The target is a carrier domain-containing protein from an unclassified Saccharothrix, possibly a single domain of it: MSTDPDIEHEIRKIIEVDLRWPVSQGELTSATKLGQDGLNLDSVMIIEFGIRVEQRFQTQFSDEEILGLADRTVGETAEYLRQRLADRS

The starting binder is an antibody Fv: VH: QVQLVQSGAEVKKPGASVKVSCKASGYIFKLHPIHWVRQAPGQGLEWMGTIDPLNGGTNYAQKFQGRVSMTRDTSTSTVYMELSSLRYEDTAVYYCARGFFTTDSSGRLHLIYALDYWGQGTLVTVSS VL: QSVLTQPASVSGSPGQSITISCTGTSSDIGDDAYLSWYQQHPGKAPKLMIYEASKRPSGVSSRFSGSKSGNTASLTISGLQAEDEADYYCFSHSVGTPGVFGGGTKLTVL

In silico complex, binder last:
């Protein structure tokens, strides 16, 4: 059973460890955007992020869903995943 | 259908600049990097650089650092390559090409580092 | 400065198989994920023939196959046909690295 803190923690690990995306000290919070005005991930990195999320959470994204992640914060991504995972049981 | 349509041929003098456009259609523009590749007459393909349309980030071949600038306009799904301080040896056909990814048979994303669709090419001639 | 080395030319007769090599350093060619091959007919844009060292895009004939062993990639064309006469380029590119093309190989069909 996953809680919101567990999902958000795994998302932050993907960003910092798996992607090794440079993150300024203290700047990776629940409110941090993945795309513009936040981490500013490029297309390759947002797709790599999606791939790692698919693997970690055993889910699948369409291209439109991947593009949509670029407009979300870490917290919004965690909430999106929670809803998605709840729907598959 | 994916298309990359480039601007027309240019004739320039040495020392001038040229700006070539590449208009994309038929796919989600923001998810695919665009590469620029040139080919001098009778010569091989030469990679110039790439631009990522999502954040505008660029990566240029060392040979062109300081002379090349790549930009994009997401509202028109268009990328631009500008080459400055033109020399006679910059006479070439300039191509844009799309990077791509695919979903495997299980529906998982799979990132592919290849150039699957190419523009028709733009001849730039540098002459006095 | 990365270099991918291809023979300048190869030739074969209709119906034969031919192989075009592409050799680099392990940093240039070491991961199958980053290697692709392109065919170019005169006056035309290049066409993707092989990606990830051995995979064919939809619409590319099964006569084209790719492989890699160590730091050498190979494009093999079986059942050679006149329309296969073209230039062939290997290409390597990964995230955060410059792309590099091989010097190209002119295939002549005799």
């Amino acid at each position: 059973m996953s809680t919101d803190p567990d999902i958000e923690h795994e998302i932050r690990k993907i960003i910092e460890v798996d992607l090794r995306w440079p993150v300024s000290q203290g700047e990776l919070t629940s409110a941090t955007k993945l795309g513009q005005d936040g981490l500013n991930l490029d297309s390759v990195m947002i797709i790599e992020f999606g791939i790692r999320v698919e693997q970690r959470f055993q889910t699948q994204f369409s291209d439109e869903e991947i593009l949509g992640l670029a407009d979300r914060t870490v917290g919004e991504t965690a909430e999106y995943l929670r809803q998605r995972l709840a729907d598959r049981s | 259908q994916v298309q990359l349509v480039q601007s027309g041929a240019e004739v320039k003098k040495p020392g001038a600049s040229v700006k070539v456009s590449c208009k994309a259609s038929g796919y989600i523009f923001k998810l695919h990097p665009i590469h620029w590749v040139r080919q001098a007459p009778g010569q091989g393909l030469e990679w110039m650089g790439t631009i990522d349309p999502l954040n505008g980030g660029t990566n240029y071949a060392q040979k062109f650092q300081g002379r090349v600038s790549m930009t994009r306009d997401t509202s028109t799904s268009t990328v631009y390559m500008e080459l400055s301080s033109l020399r006679y040896e910059d006479t070439a056909v300039y191509y844009c090409a799309r990077g791509f990814f695919t979903t495997d048979s299980s529906g998982r994303l799979h990132l592919i580092y290849a150039l699957d669709y190419w523009g028709q090419g733009t001849l730039v001639t540098v002459s006095s | 400065q990365s270099v991918l080395t291809q023979p300048a030319s190869v030739s074969g007769s209709p119906g034969q198989s031919i192989t075009i090599s592409c050799t680099g350093t392990s940093s240039d060619i070491g991961d199958d994920a980053y290697l692709s091959w392109y065919q170019q007919h005169p006056g035309k844009a290049p066409k993707l023939m092989i990606y990830e060292a051995s995979k064919r895009p939809s619409g590319v004939s099964s006569r084209f196959s790719g492989s890699k062993s160590g730091n050498t990639a190979s494009l093999t064309i079986s059942g050679l046909q006149a329309e296969d006469e073209a230039d062939y380029y290997c290409f390597s590119h990964s995230v955060g690295t410059p792309g590099v093309f091989g010097g190209g190989t002119k295939l002549t069909v005799l």

The site is mostly helical, with nonpolar V44, I46, I47, I51, I66, L67 and A70 among polar residues such as D42, S43, E48, E54, D63 and E64. Binder residues are marked VH or VL and numbered sequentially along each chain; unmarked residues are the target's. All structures and outcomes here are computed predictions, not laboratory measurements.

Each mutant is built on the working design, the best so far, and its edits are kept only if it takes that place.

## Mutant 1: VH I28T

VH I28, in CDR-H1, rests against D63 and E64. Relative to the starting design, VH I28T lowers predicted affinity. Threonine only grazes D63, E64 and L67, probably because it offers less hydrocarbon surface.

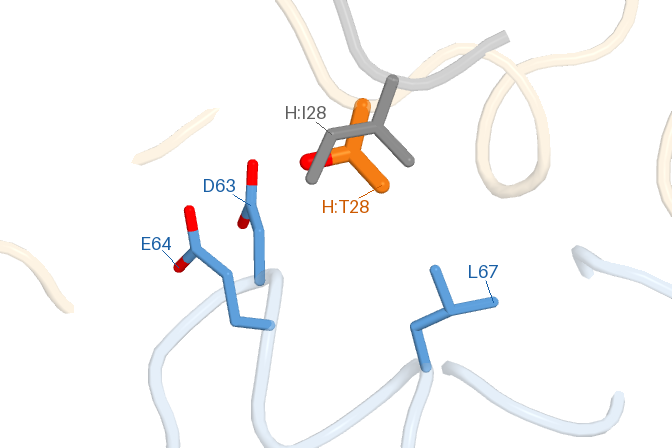
VH I28T beside D63, E64 and L67, with the old side chain gray, the new one orange and target residues blue. The close-ups each come from a single predicted structure, whose polar contacts are dashed; the description keeps to bonds found in a majority of the models.

## Mutant 2: VH L54F + VH L111I

VH L54, in CDR-H2, sits against D42, S43, I46 and A70, while VH L111, in CDR-H3, meets I47 and E48. With both edits, the binder is predicted to bind far less tightly. No reliable bound arrangement emerges. The ring may crowd its niche, but the two edits cannot be separated.

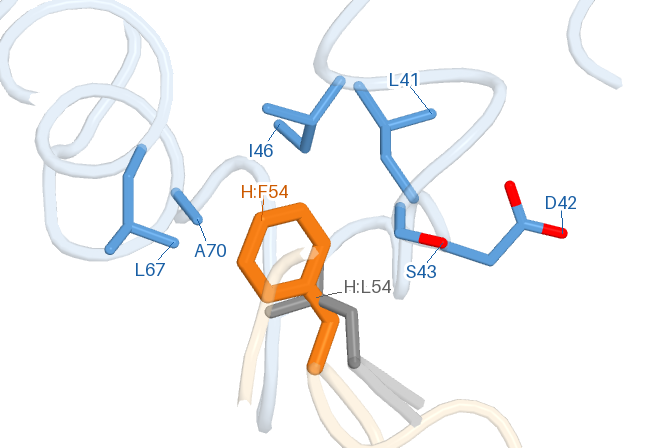
VH L54F with D42, S43, I46 and A70.

## Mutant 3: VH H32F + VL H93Y

VH H32 brushes S43, and VL H93, in CDR-L3, has no consistent target contact. This mutant looks like a large step backward in predicted binding. Its placement is uncertain, and such sparse original contacts do not explain why.

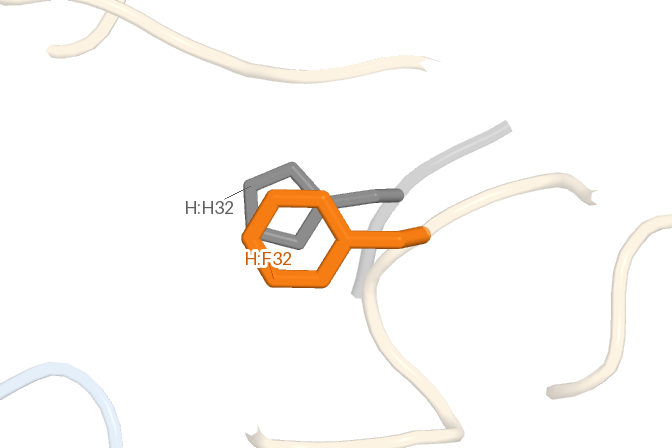
VH H32F, with no target residue near enough to draw.

## Mutant 4: VH L109K + VH H110K

In CDR-H3, VH L109 touches I51 and I66 and hydrogen-bonds to E54 through its backbone; VH H110 makes no lasting contact. The pair yields a tighter predicted binder, which becomes the working design.

VH K109 keeps I51, forms a salt bridge with E54 and hydrogen-bonds to the F61 backbone, while VH K110 only skims I51. Lysine plausibly suits position 109 because its hydrocarbon stem covers nonpolar surface and its charged tip reaches an acid. Neither edit is tested alone, so the credit is shared.

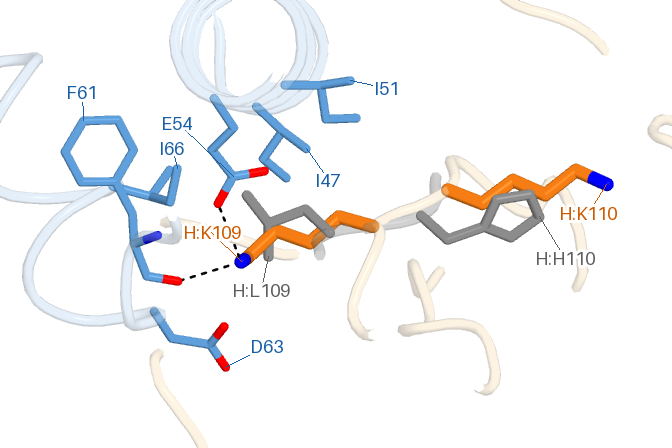
VH L109K + VH H110K with I51, E54, F61 and I66.

## Mutant 5: VH I28V + VL I29F

VH I28 contacts D63 and E64, whereas VL I29, in CDR-L1, stays off the target. Against the working design, these edits lower predicted affinity. Valine retains only D63 and VL F29 makes no contact, although VH L31 gains I66. Shortening position 28 may again be costly, but the VL edit could contribute.

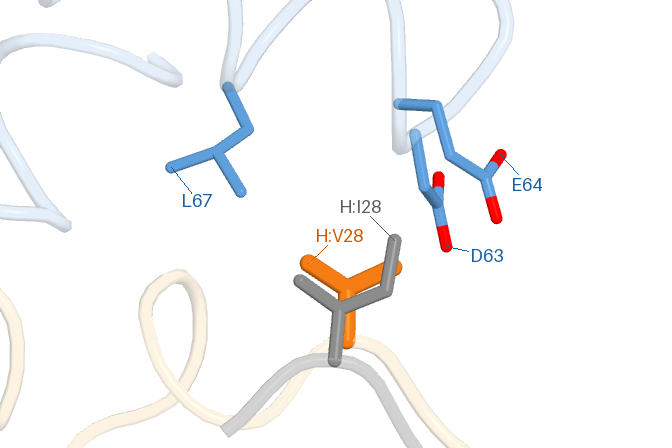
VH I28V with D63, E64 and L67.

## Mutant 6: VH L31Q

VH L31, in CDR-H1, lies against I47, D63 and L67. With VH L31Q, the binder appears in the prediction to bind much less tightly. The complex has no dependable geometry. A polar amide is probably a poor substitute for leucine between two nonpolar target side chains.

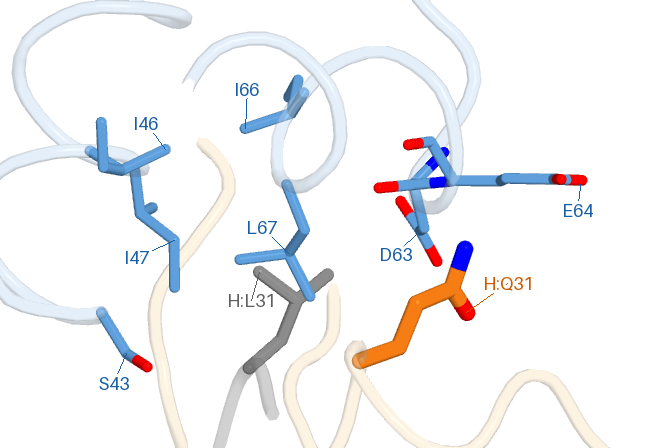
VH L31Q with I47, D63, I66 and L67.

## Mutant 7: VH L54I

VH L54 occupies the niche formed by D42, S43, I46 and A70. The isoleucine mutant looks like a major setback for predicted binding. It cannot be placed on the target with confidence. Isoleucine matches leucine in size and hydrophobicity but branches nearer the backbone, suggesting that shape matters here.

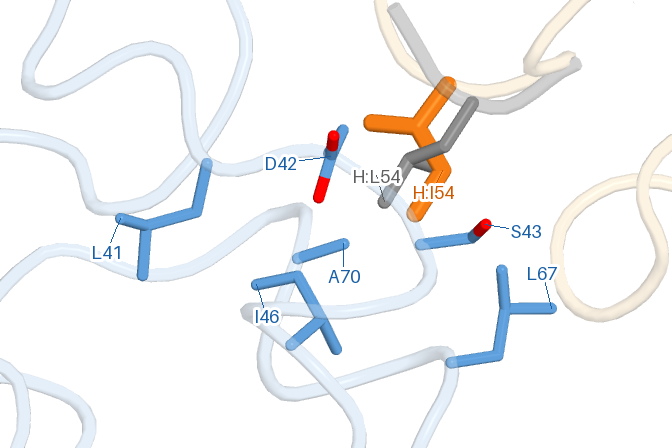
VH L54I with D42, S43, I46 and A70.

## Mutant 8: VH D116G

VH D116, at the base of CDR-H3, does not engage the target. VH D116G yields a looser predicted binder. Glycine makes no contact either, but VH N55 loses its hydrogen bond to the N40 backbone and VH F101 loses D63. The aspartate may support the loop's conformation, which flexible glycine would relax.

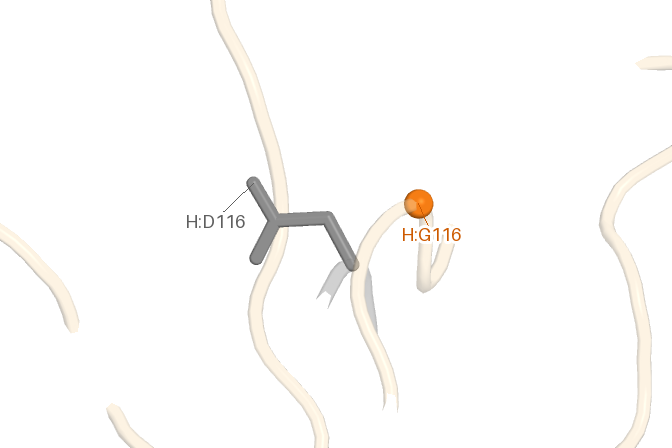
VH D116G, with no target residue in close range.

## Mutant 9: VH K30E + VH L54N

VH K30 leans on L67, and VH L54 meets D42, S43, I46 and A70. Relative to the working design, the pair sharply lowers predicted affinity. No trustworthy complex results. Glutamate adds negative charge facing an acidic target, and asparagine gives up nonpolar surface; either or both could be responsible.

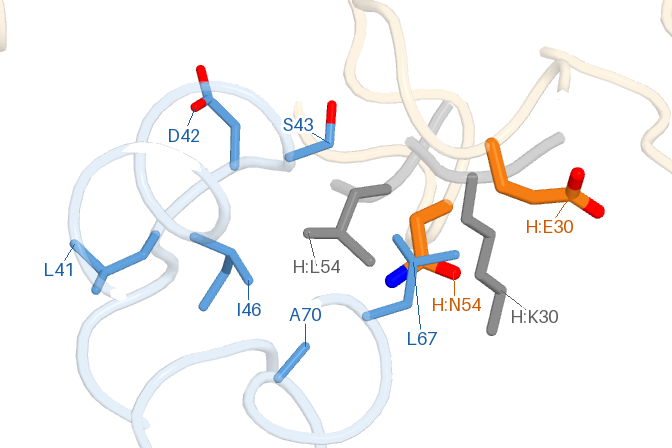
VH K30E + VH L54N with D42, S43, I46, L67 and A70.

## Mutant 10: VH I28V + VH F101L

VH I28 touches D63 and E64, and VH F101, in CDR-H3, spans I47 and D63. With these edits, the binder is expected to bind less tightly. Valine keeps only D63 and leucine only I47, though VH L111 regains a contact with E48. Both replacements are smaller, so lost coverage is the likely cause.

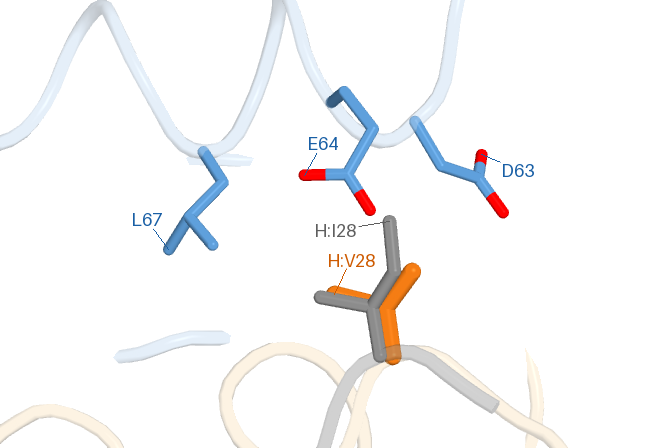
VH I28V with D63, E64 and L67.

## Mutant 11: VH L54H + VH G107R

VH L54 nestles among D42, S43, I46 and A70, while VH G107 makes glancing contact with Q60. This mutant looks like a large step backward in modelled binding. Its position on the target is unresolved. Histidine's flat, polar ring may fit the leucine niche badly, though arginine could also disturb CDR-H3.

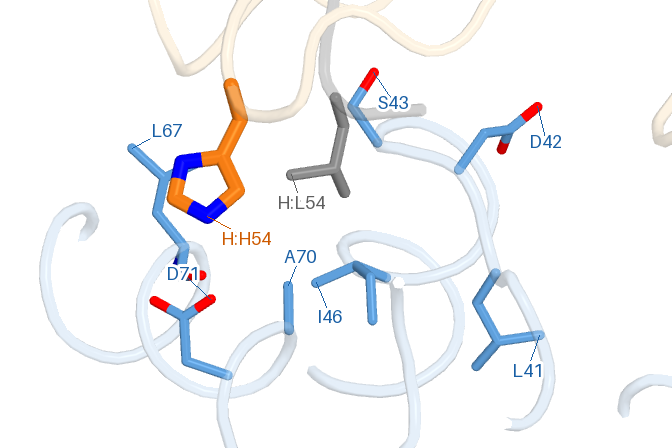
VH L54H with D42, S43, I46 and A70.

## Mutant 12: VH D52Q + VH L111R

VH D52 hydrogen-bonds to the side chain and backbone of S43, despite lying against the like-charged D42. VH L111 contacts V44 and I47. The two edits yield a much looser predicted binder.

VH Q52 bonds to the backbone of S43 and V44 but loses the S43 side-chain bond. VH R111 gives up both nonpolar contacts for a salt bridge with E48, close to the target's positive R52, and VH K109 loses I51. The new polar contacts apparently fail to repay these losses.

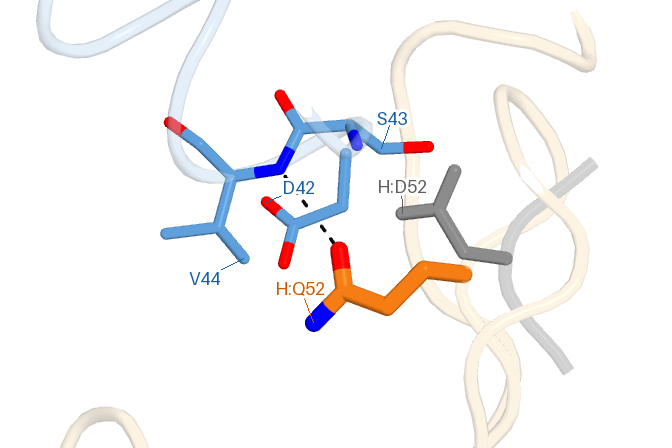
VH D52Q with D42, S43 and V44.

## Mutant 13: VL H93Y

VL H93 has no persistent contact with the target. With the working design as the baseline, VL H93Y raises predicted affinity, and it is carried forward. Tyrosine also stays off the target, but VH K109 now lies against E54 and VH L111 against E48. The benefit is presumably indirect, perhaps through better support of CDR-H3.

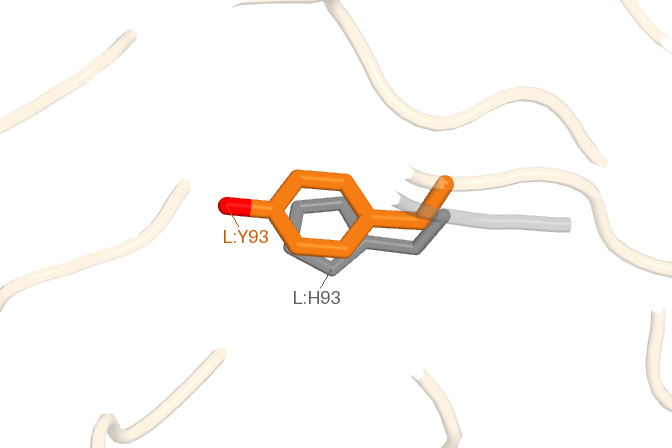
VL H93Y, with no target residue close enough to show.

## Mutant 14: VH H32F

VH H32 only grazes S43. With VH H32F, the binder is predicted to bind less tightly. Phenylalanine reaches I47, VH L31 gains a backbone hydrogen bond to S43, and VH F100 meets V44. However, VH F101 loses I47 and D63, and VH S106 loses its backbone bond to Q60. The new ring seems to gain its contact at the expense of CDR-H3.

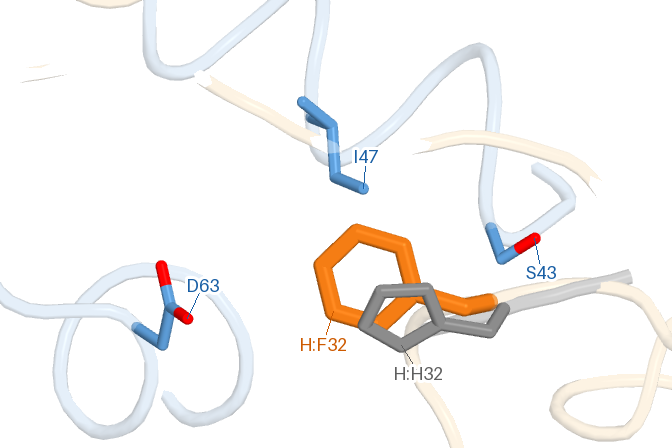
VH H32F with S43, I47 and D63.

## Mutant 15: VH H32F + VH G99F

VH H32 lightly touches S43, and VH G99, at the start of CDR-H3, has no steady partner on the target. The mutant looks like a step backward in predicted binding.

VH F32 merely brushes S43 and I47, and VH F99 makes no contact. VH P33 and VH Y113 gain V44, and the latter hydrogen-bonds to E48. Meanwhile, VH L54 loses I46 and VH N55 loses N40 and D42, suggesting that the added bulk unseats CDR-H2.

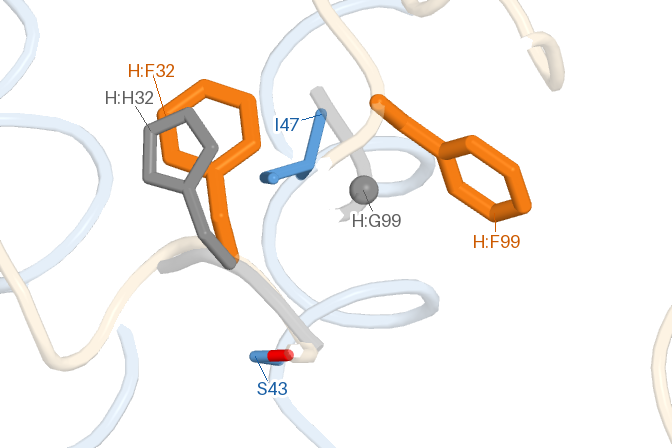
VH H32F + VH G99F with S43 and I47.

## Mutant 16: VH G99P + VH K109P

VH G99 is off the target. VH K109 lies along I51, E54 and I66, with its salt bridge to E54 and hydrogen bond to F61. The two prolines yield a far looser predicted binder.

VH P109 keeps only a faint touch on I51, and VH P99 has none. VH R108 gains Q55, but VH F101 loses D63, VH S106 loses Q60 and VH L111 loses E48. Besides removing the charge, the prolines probably distort the loop.

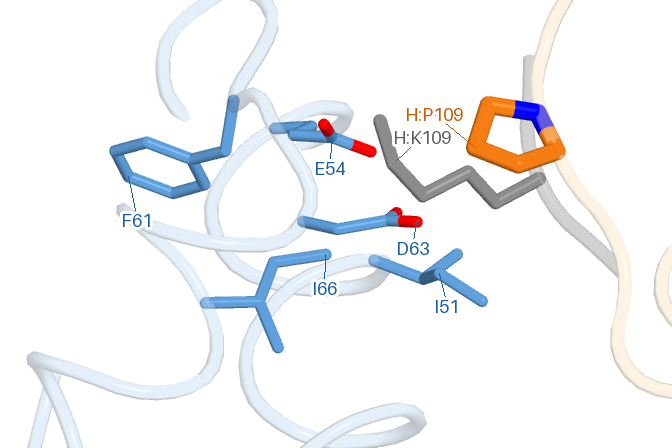
VH K109P with I51, E54, F61 and I66.

## Mutant 17: VH F101L

VH F101 bridges I47 and D63. Against the working design, VH F101L lowers predicted affinity. Leucine holds I47 alone, as in mutant 10, and the backbone bond from VH S106 to Q60 disappears. The broader ring seems necessary to reach both residues.

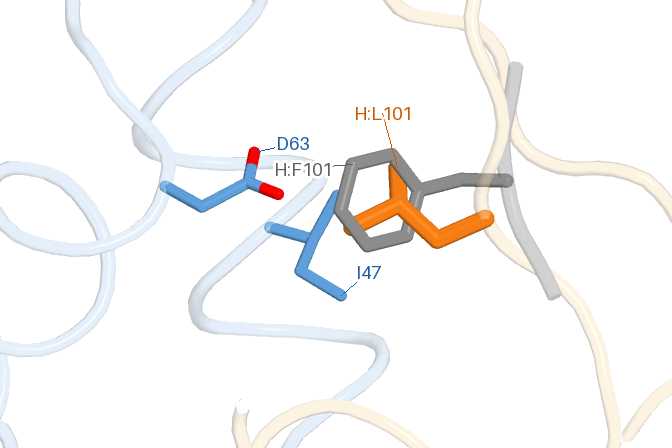
VH F101L with I47 and D63.

## Mutant 18: VH L111Y

VH L111 rests on V44, I47 and E48. With VH L111Y, the binder is expected to bind less tightly. Tyrosine retains only V44, and VH K109 no longer lies as closely against E54. A long, rigid ring probably fits this helical surface less well than leucine.

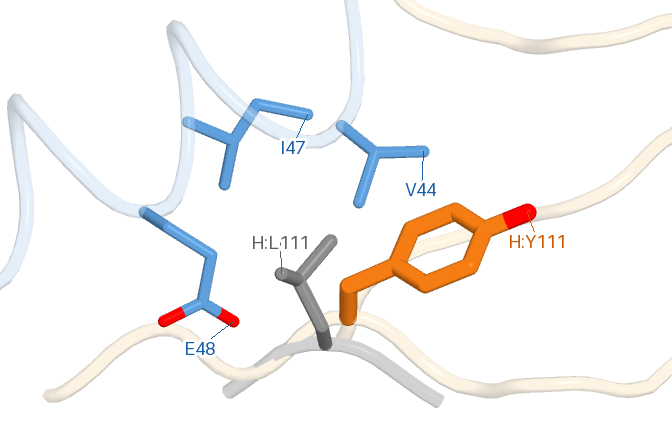
VH L111Y with V44, I47 and E48.

## The final design and what the target favors

The best design is mutant 13, carrying VH L109K + VH H110K + VL H93Y. Its predicted binding is far better than the start's, although the modelled interface is only moderately confident.

Its sequence is: VH: QVQLVQSGAEVKKPGASVKVSCKASGYIFKLHPIHWVRQAPGQGLEWMGTIDPLNGGTNYAQKFQGRVSMTRDTSTSTVYMELSSLRYEDTAVYYCARGFFTTDSSGRKKLIYALDYWGQGTLVTVSS VL: QSVLTQPASVSGSPGQSITISCTGTSSDIGDDAYLSWYQQHPGKAPKLMIYEASKRPSGVSSRFSGSKSGNTASLTISGLQAEDEADYYCFSYSVGTPGVFGGGTKLTVL

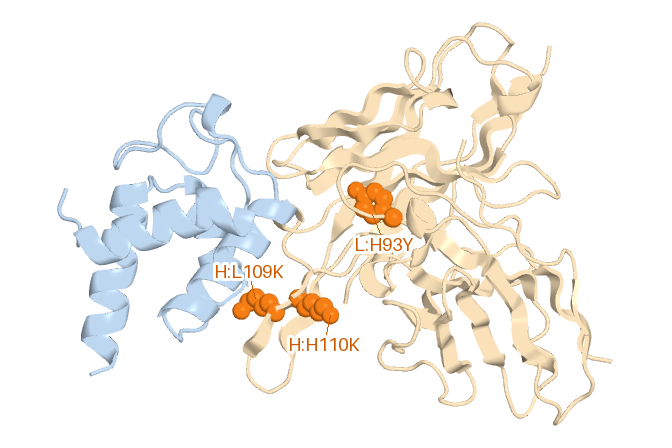
The final complex, with the target pale blue, the binder pale orange and side chains that differ from the start as orange spheres.

The predictions favor closely fitted nonpolar side chains on the target's helices: leucine at VH 31 against I47 and L67, leucine at VH 54 against I46 and A70, and leucine at VH 111 against V44 and I47. VH 54 looks especially strict, since every mutant altering it fares far worse, even with isoleucine alone. Phenylalanine at VH 101 and isoleucine at VH 28 are preferred to smaller residues.

Around this core, the favored design has lysine at VH 109 reaching E54 and F61, introduced together with lysine at VH 110. It retains hydrogen bonds from VH D52 to S43, VH N55 to N40 and VH S106 to Q60. Away from the target, tyrosine at VL 93 and aspartate at VH 116 appear to help indirectly.

The predictions argue against polar replacements for the contact leucines, larger rings at VH 32 or VH 111, and paired prolines in CDR-H3. A new contact, even a salt bridge, does not appear worthwhile when it displaces established ones.